The binder covers an exposed strand edge on ribonuclease P protein component 1 from Thermoproteota, along with the hydrophobic patch beside it and the surrounding loops.

Target: MKYTRRNIYFHELIGLEVEVIDHTDPTLRSVKGLVVDETKNTLRILTPSGEEKVIPKHGSKFLFKLPKTISVEVLGDLIIGRPEERLKRVKRGGRYE

Starting minibinder: SEEEIERAFEEAAEEAFSYFPGYRIERIYFEDPNGHPFDENGEGLQRVYVVLEAPSEAEEEEQQ

Structure prediction before any mutation:
């Protein structure tokens, strides 16, 4: 990593605050807390009550709280895959290496 | 203030890309302290919302 932008080009979602602002499973809507784990198809969220909930990425809309009061809204269907696999797709451009 | 807004857009995009590399940004907007979106006179910027789309694979296909 030789440049500040490049040093921040890849961060895991673990450690971010997140809210499930929509989900096809109504019992998962409005779940919020801290991302403590991520798999290919799920996020594990630690709620303020201390409960961990596993949220399927499919059918979800997440609001991630990034530094500097930046919030990122993204459909969970778009972030299927582990962080390193998603980054690998970008580097290859899916079309070149 | 226009310069501040432009810088805020760029910072938001950079921060979003550090967590979601290769995604497209559909929209960036700001909220004032009362939670209402605004796009001008960014005094008291409180929150920047970035909406992401899937990577532009069709647009980033090698152009070939």
């Amino acid at each position: 990593m030789k440049y500040t932008r490049r040093n921040i080009y890849f961060h895991e979602l673990i450690g971010l605050e997140v809210e499930v602002i929509d989900h096809t499973d109504p019992t998962l809507r409005s779940v919020k807390g801290l991302v403590v784990d991520e798999t290919k198809n799920t996020l594990r969220i630690l709620t303020p009550s201390g409960e961990e909930k596993v949220i399927p990425k499919h059918g979800s809309k997440f609001l991630f709280k990034l530094p500097k009061t930046i919030s990122v809204e993204v459909l969970g269907d778009l972030i299927i895959g582990r962080p390193e696999e998603r980054l690998k797709r970008v580097k290859r451009g899916g079309r070149y290496e | 203030s226009e310069e501040e807004i432009e810088r805020a857009f760029e910072e938001a995009a950079e921060e979003a890309f550090s967590y979601f590399p290769g995604y497209r940004i559909e929209r960036i907007y700001f909220e004032d302290p009362n939670g209402h979106p605004f796009d001008e006179n960014g005094e008291g910027l409180q929150r920047v919302y970035v909406v992401l789309e899937a990577p532009s694979e069709a647009e980033e296909e090698e152009q070939q």

All structures and changes in binding here are computed predictions, not measurements. Each step edits the template, the best design so far. Edited residues are the binder's, and the residues they touch are the target's.

## Step 1

What happens with methionine in place of Phe20, threonine in place of Pro21 and isoleucine in place of Glu57? Phe20 nestles among target Leu13, Phe64, Val72, Val74 and Ile79; Pro21 touches Val90; Glu57 has no steady partner.

Predicted binding is reduced, and no reliable pose emerges. Flexible methionine may fill the patch less well than a ring.

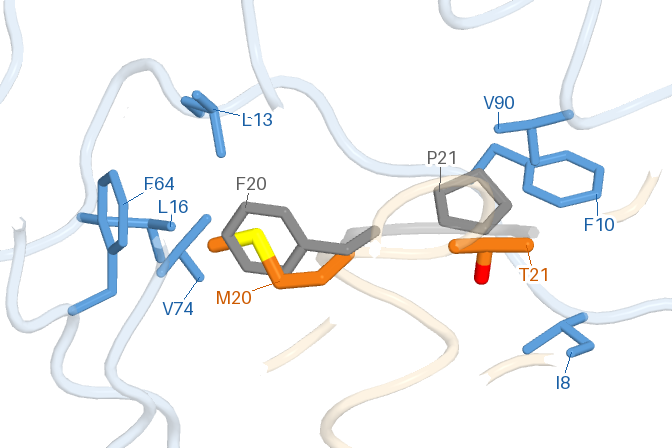
Methionine and threonine (orange) in place of Phe20 and Pro21 (gray), near target Leu13, Phe64 and Val90 (blue). Throughout, dashed lines are the polar contacts of just the one model drawn; the discussion ignores those that don't recur across predictions.

## Step 2

Glu53 grazes target Leu78, Glu60 pairs with Arg95, and Glu62 touches Tyr96. What follows from arginine in place of Glu53 and alanine in place of both Glu60 and Glu62?

Predicted binding is essentially unchanged. Both alanines lose contact, suggesting that those interactions contribute little.

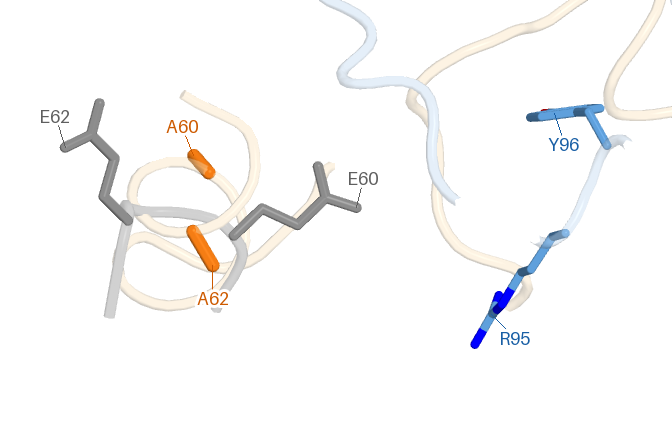
Alanines in place of Glu60 and Glu62, near target Arg95 and Tyr96.

## Step 3

What about asparagine in place of Ser18, methionine in place of Gly22 and histidine in place of Glu53? Ser18 shares a backbone hydrogen bond with target His11; the others graze Val90 and Leu78, respectively.

The edits are predicted to weaken binding, leaving the pose uncertain. The binder's loop may need glycine's flexibility.

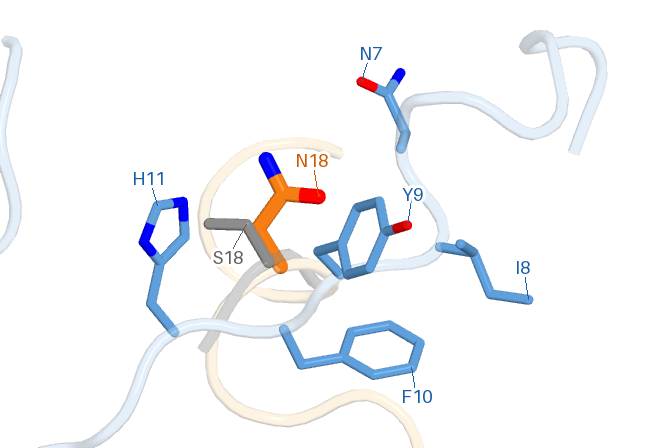
Asparagine in place of Ser18, near target Asn7 and His11.

## Step 4

Gly22 skims target Val90, and Arg47 skims Thr69 and Ser71. How do asparagine in place of Gly22 and leucine in place of Arg47 fare?

They are predicted to be harmful, with no dependable pose. Losing glycine is again a possible cause.

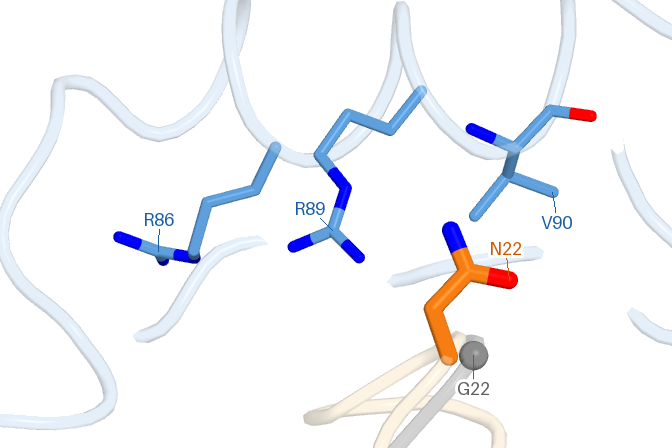
Asparagine in place of Gly22, near target Arg86, Arg89 and Val90.

## Step 5

What comes of arginine in place of Tyr49 and alanine in place of Gln63? Tyr49 rests on target Leu63 and Ser71; Gln63 lacks steady contact.

Predicted binding is improved, and this becomes the template. Arg49 still touches Leu63 and adds a salt bridge to target Glu73, the likely source of the gain.

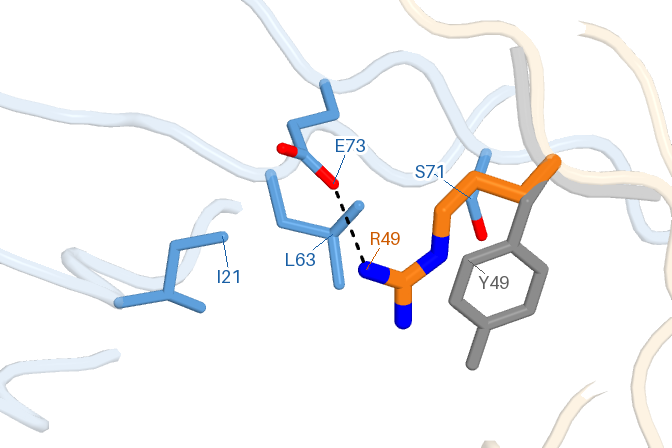
Arginine in place of Tyr49, near target Leu63 and Glu73.

## Step 6

Arg49 pairs with target Glu73, while Glu53 brushes Leu78. What do tyrosine in place of Arg49 and isoleucine in place of Glu53 do?

They are predicted to impair binding. Tyrosine meets Leu63 and Ser71, and isoleucine only brushes Leu78, so the lost salt bridge probably matters most.

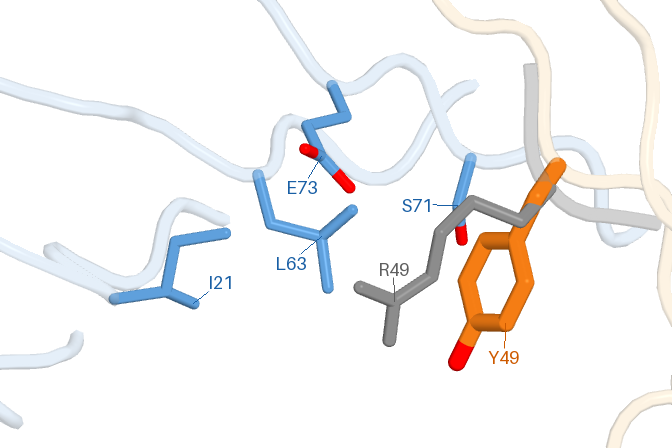
Tyrosine in place of Arg49, near target Leu63, Ser71 and Glu73.

## Step 7

What about tyrosine in place of both Glu11 and Phe20, with valine in place of Leu52? Glu11 grazes target Ile70, Phe20 fills the hydrophobic patch, and Leu52 covers Val72 and Val74.

Predicted binding is greatly reduced, and the binder cannot be placed reliably. Burying a hydroxyl at position 20 may be costly.

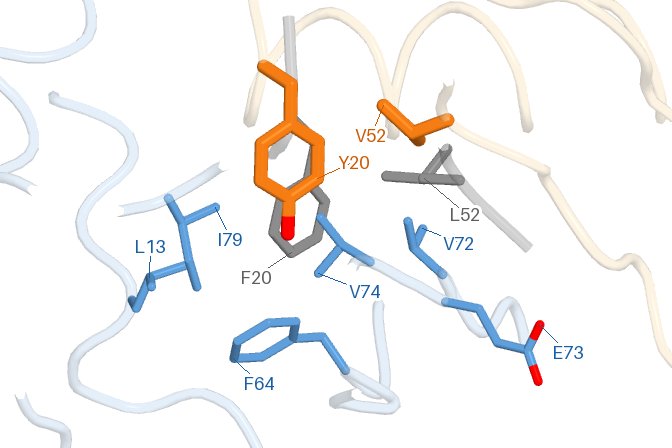
Tyrosine and valine in place of Phe20 and Leu52, near target Phe64 and Val74.

## Step 8

Ala16 scarcely reaches target Leu66 and Val72; Leu52 lies against Val72 and Val74. How do methionine in place of Ala16 and valine in place of Leu52 fare?

The pair is predicted to weaken binding. Methionine meets Val72 and valine keeps leucine's partners, so the contacts do not explain the loss.

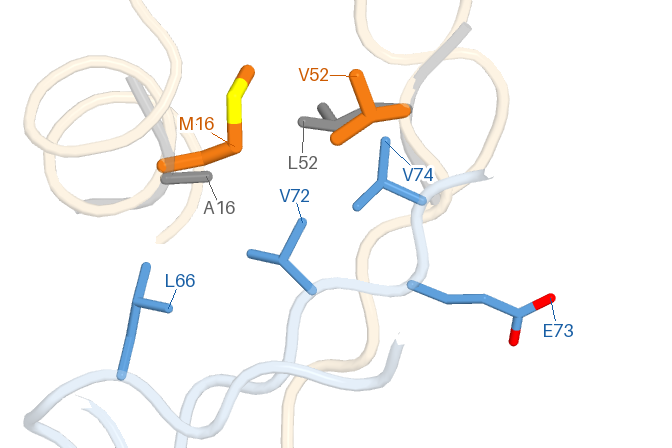
Methionine and valine in place of Ala16 and Leu52, near target Val72 and Val74.

## Step 9

What follows from threonine in place of Val48 and tyrosine in place of Arg49? Val48 makes backbone hydrogen bonds with target Thr69 and Ser71; Arg49 pairs with Glu73.

Predicted binding is reduced. Threonine keeps those bonds and touches target Ile70, which again casts suspicion on the missing salt bridge.

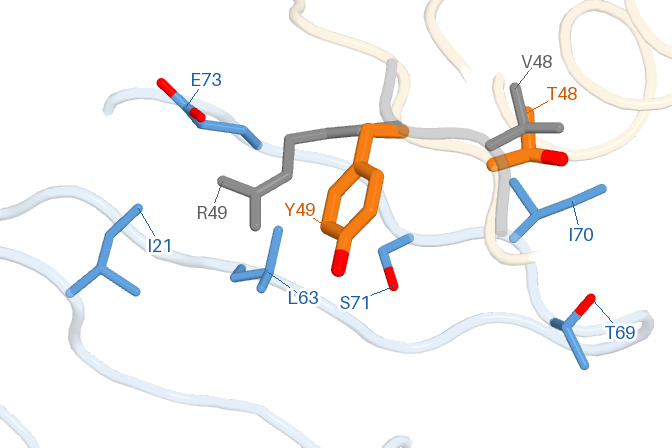
Threonine and tyrosine in place of Val48 and Arg49, near target Ile70 and Glu73.

## Step 10

What happens with leucine in place of both Glu15 and Phe17, threonine in place of Glu31 and asparagine in place of His36? Glu15 touches target Leu66, Pro67 and Ile70, Glu31 grazes Ser71, and the others lack steady partners.

The set is predicted to be harmless, but the template stays. Leu15 keeps the same neighbors, suggesting that the charge is dispensable.

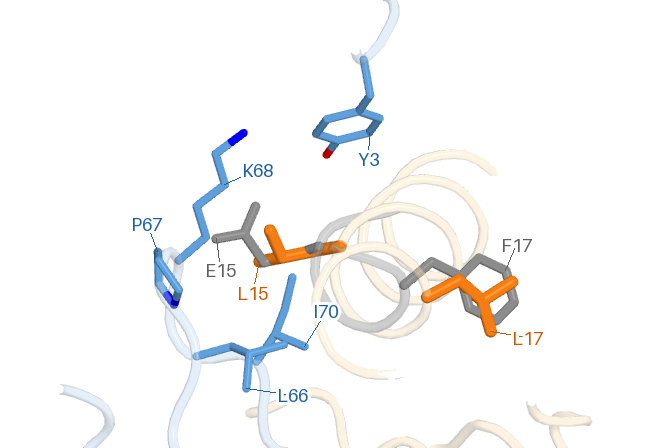
Leucines in place of Glu15 and Phe17, near target Tyr3, Leu66 and Pro67.

## Step 11

Backbone hydrogen bonds link Gln46 to target Thr69, and Val50 to Ser71 and Glu73. What about leucine in place of Gln46 and arginine in place of Val50?

These are predicted to impair binding severely, and no trustworthy pose remains. Arginine may force a charge into hydrophobic surroundings.

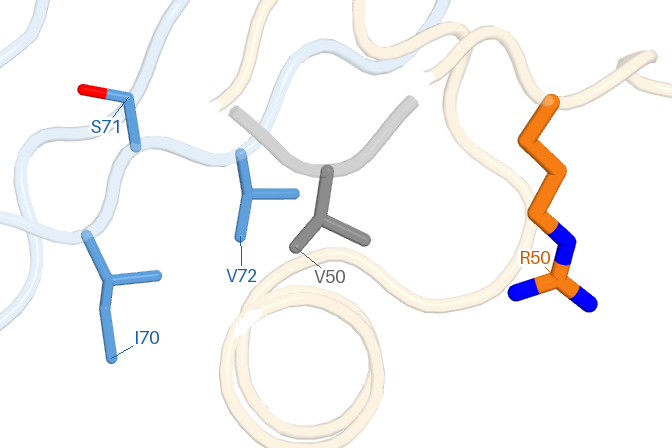
Arginine in place of Val50, overlaid on the template's pose near target Ile70, Ser71 and Val72.

## Step 12

How do lysine in place of Arg49, methionine in place of Leu52 and threonine in place of Ala54 fare? Arg49 contacts target Leu63 and Glu73, Leu52 covers Val72 and Val74, and Ala54 skims Leu78.

Predicted binding is reduced. Methionine keeps leucine's contacts and threonine rests on Leu78. Lysine retains the salt bridge but loses Leu63, so charge alone may not suffice.

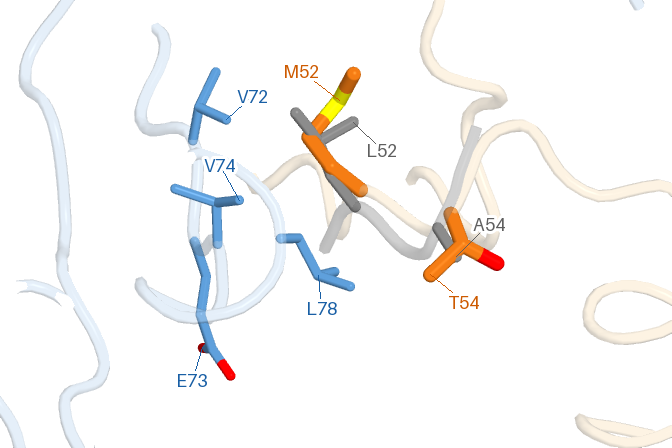
Methionine and threonine in place of Leu52 and Ala54, near target Val74 and Leu78.

## Step 13

What comes of leucine in place of Tyr23, aspartate in place of Glu43 and arginine in place of Glu53? Tyr23 touches target Leu78 and Ile79 and hydrogen-bonds to Leu78's backbone. Glu43 lacks steady contact; Glu53 grazes Leu78.

Predicted binding is greatly improved, giving a new template. The pose shifts, Leu23 rests on Leu78, and binder Glu31 bonds to target Ser71. The smaller leucine may allow better seating, though no edit is isolated.

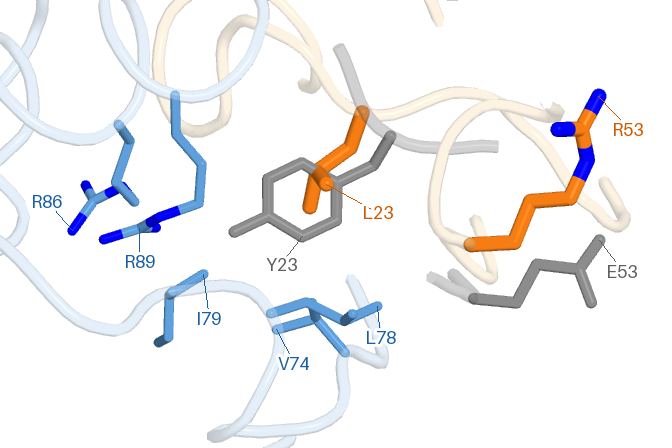
Leucine and arginine in place of Tyr23 and Glu53, near target Leu78 and Ile79.

## Step 14

What about glutamate in place of Ile5 and valine in place of both Ile28 and Gly42? None of the old residues steadily touches the target.

Predicted binding is about the same, and the template stands. Val28 reaches target Tyr3, apparently to little effect.

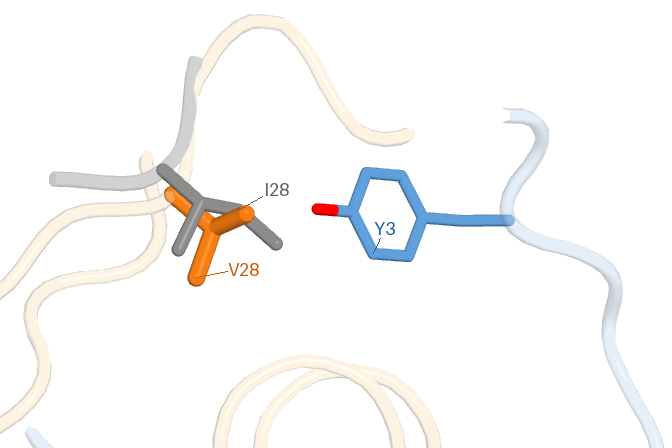
Valine in place of Ile28, near target Tyr3.

## Step 15

What follows from tyrosine in place of Glu15, threonine in place of Ser18, glutamine in place of Tyr19 and isoleucine in place of Ala54? Tyr19 spans target His11, Leu13, Leu16, Leu66 and Pro67. Glu15 touches Leu66 and Ile70, Ser18 bonds to His11, and Ala54 grazes Leu78.

The set is predicted to be very harmful. The pose shifts and the His11 bond disappears. Gln19 bonds to target Glu12's backbone but packs against only Leu16, so the missing ring probably contributes.

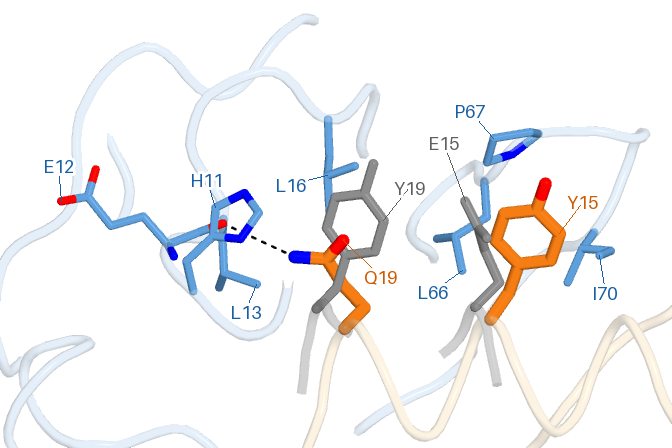
Tyrosine and glutamine in place of Glu15 and Tyr19, near target Glu12, Leu16 and Pro67.

## Step 16

How do leucine in place of Glu15, glycine in place of Glu40, lysine in place of Gln46 and isoleucine in place of Val48 fare? Glu15 touches target Leu66 and Ile70, Glu40 has no steady partner, and the others bond along the strand edge.

They are predicted to strengthen binding and enter the template. Leu15 meets target Leu66 and Pro67, and the backbone bonds persist. Added hydrophobicity may help, though step 10 included Leu15 without a gain.

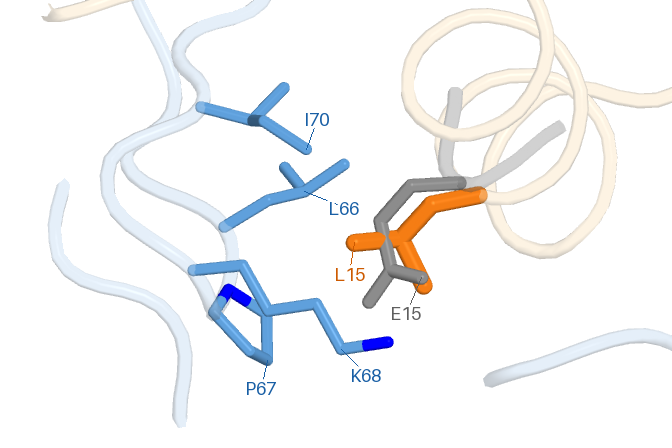
Leucine in place of Glu15, near target Leu66 and Pro67.

## Step 17

What happens with valine in place of Ile28 and proline in place of both Asp39 and Asn41? Only Ile28 has a steady partner, now touching target Tyr3.

Predicted binding is reduced. Val28 and binder Phe9 lose Tyr3, and binder Arg47 nears the like-charged target Lys65. Since step 14 tolerates Val28, the prolines may be straining their loop.

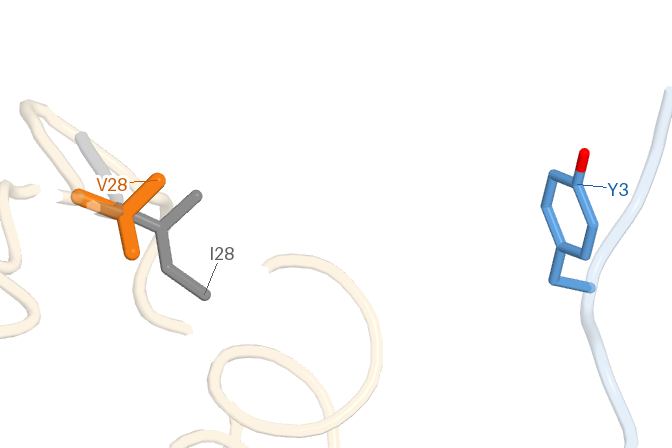
Valine in place of Ile28, with target Tyr3.

## Step 18

What about methionine in place of Glu10, tyrosine in place of Phe17, asparagine in place of Tyr19 and arginine in place of Leu52? Glu10 grazes target Tyr3; Phe17 covers Tyr3, Thr4 and Arg5; Tyr19 and Leu52 line the hydrophobic patch.

Predicted binding is sharply reduced, without a reliable pose. Polar side chains at 19 and 52 probably suit the patch poorly.

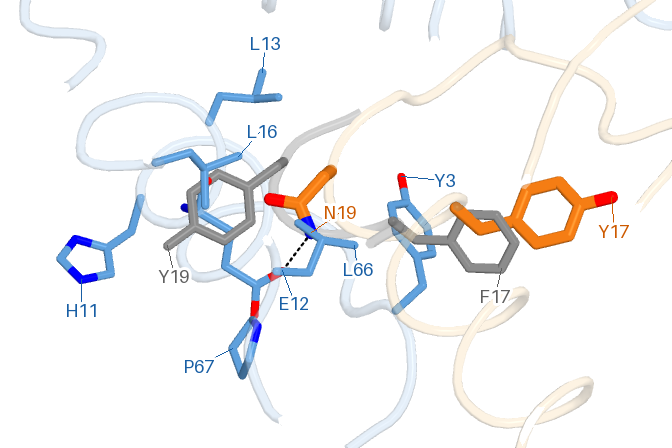
Tyrosine and asparagine in place of Phe17 and Tyr19, near target Tyr3, Leu13 and Leu66.

## What the predictions favor

The best design comes from step 16 and also carries the edits of steps 5 and 13. Its predicted binding is greatly improved over the start.

Final sequence: SEEEIERAFEEAAELAFSYFPGLRIERIYFEDPNGHPFDGNGDGLKRIRVVLRAPSEAEEEEAQ

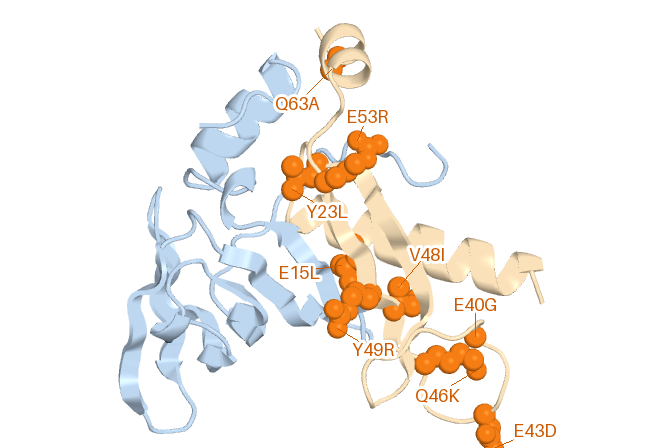
The final complex, with the target pale blue, the binder pale orange and changed side chains as orange spheres.

The predictions favor a binder strand whose positions 48, 50 and 52 pair with the target backbone from Thr69 to Glu73, with arginine at 49 reaching both Leu63 and Glu73. The hydrophobic patch suits binder Tyr19, Phe20 and Leu52. Around it, the favored design has leucines at 15 and 23, a backbone bond from Ser18 to target His11, and nonpolar Phe9, Phe17 and Ile28 around target Tyr3.

Although the evidence comes from combined edits, the predictions argue against arginine at binder positions 50 or 52, valine or methionine at 52, small polar residues at 19, and replacing Phe20, Gly22 or Arg49.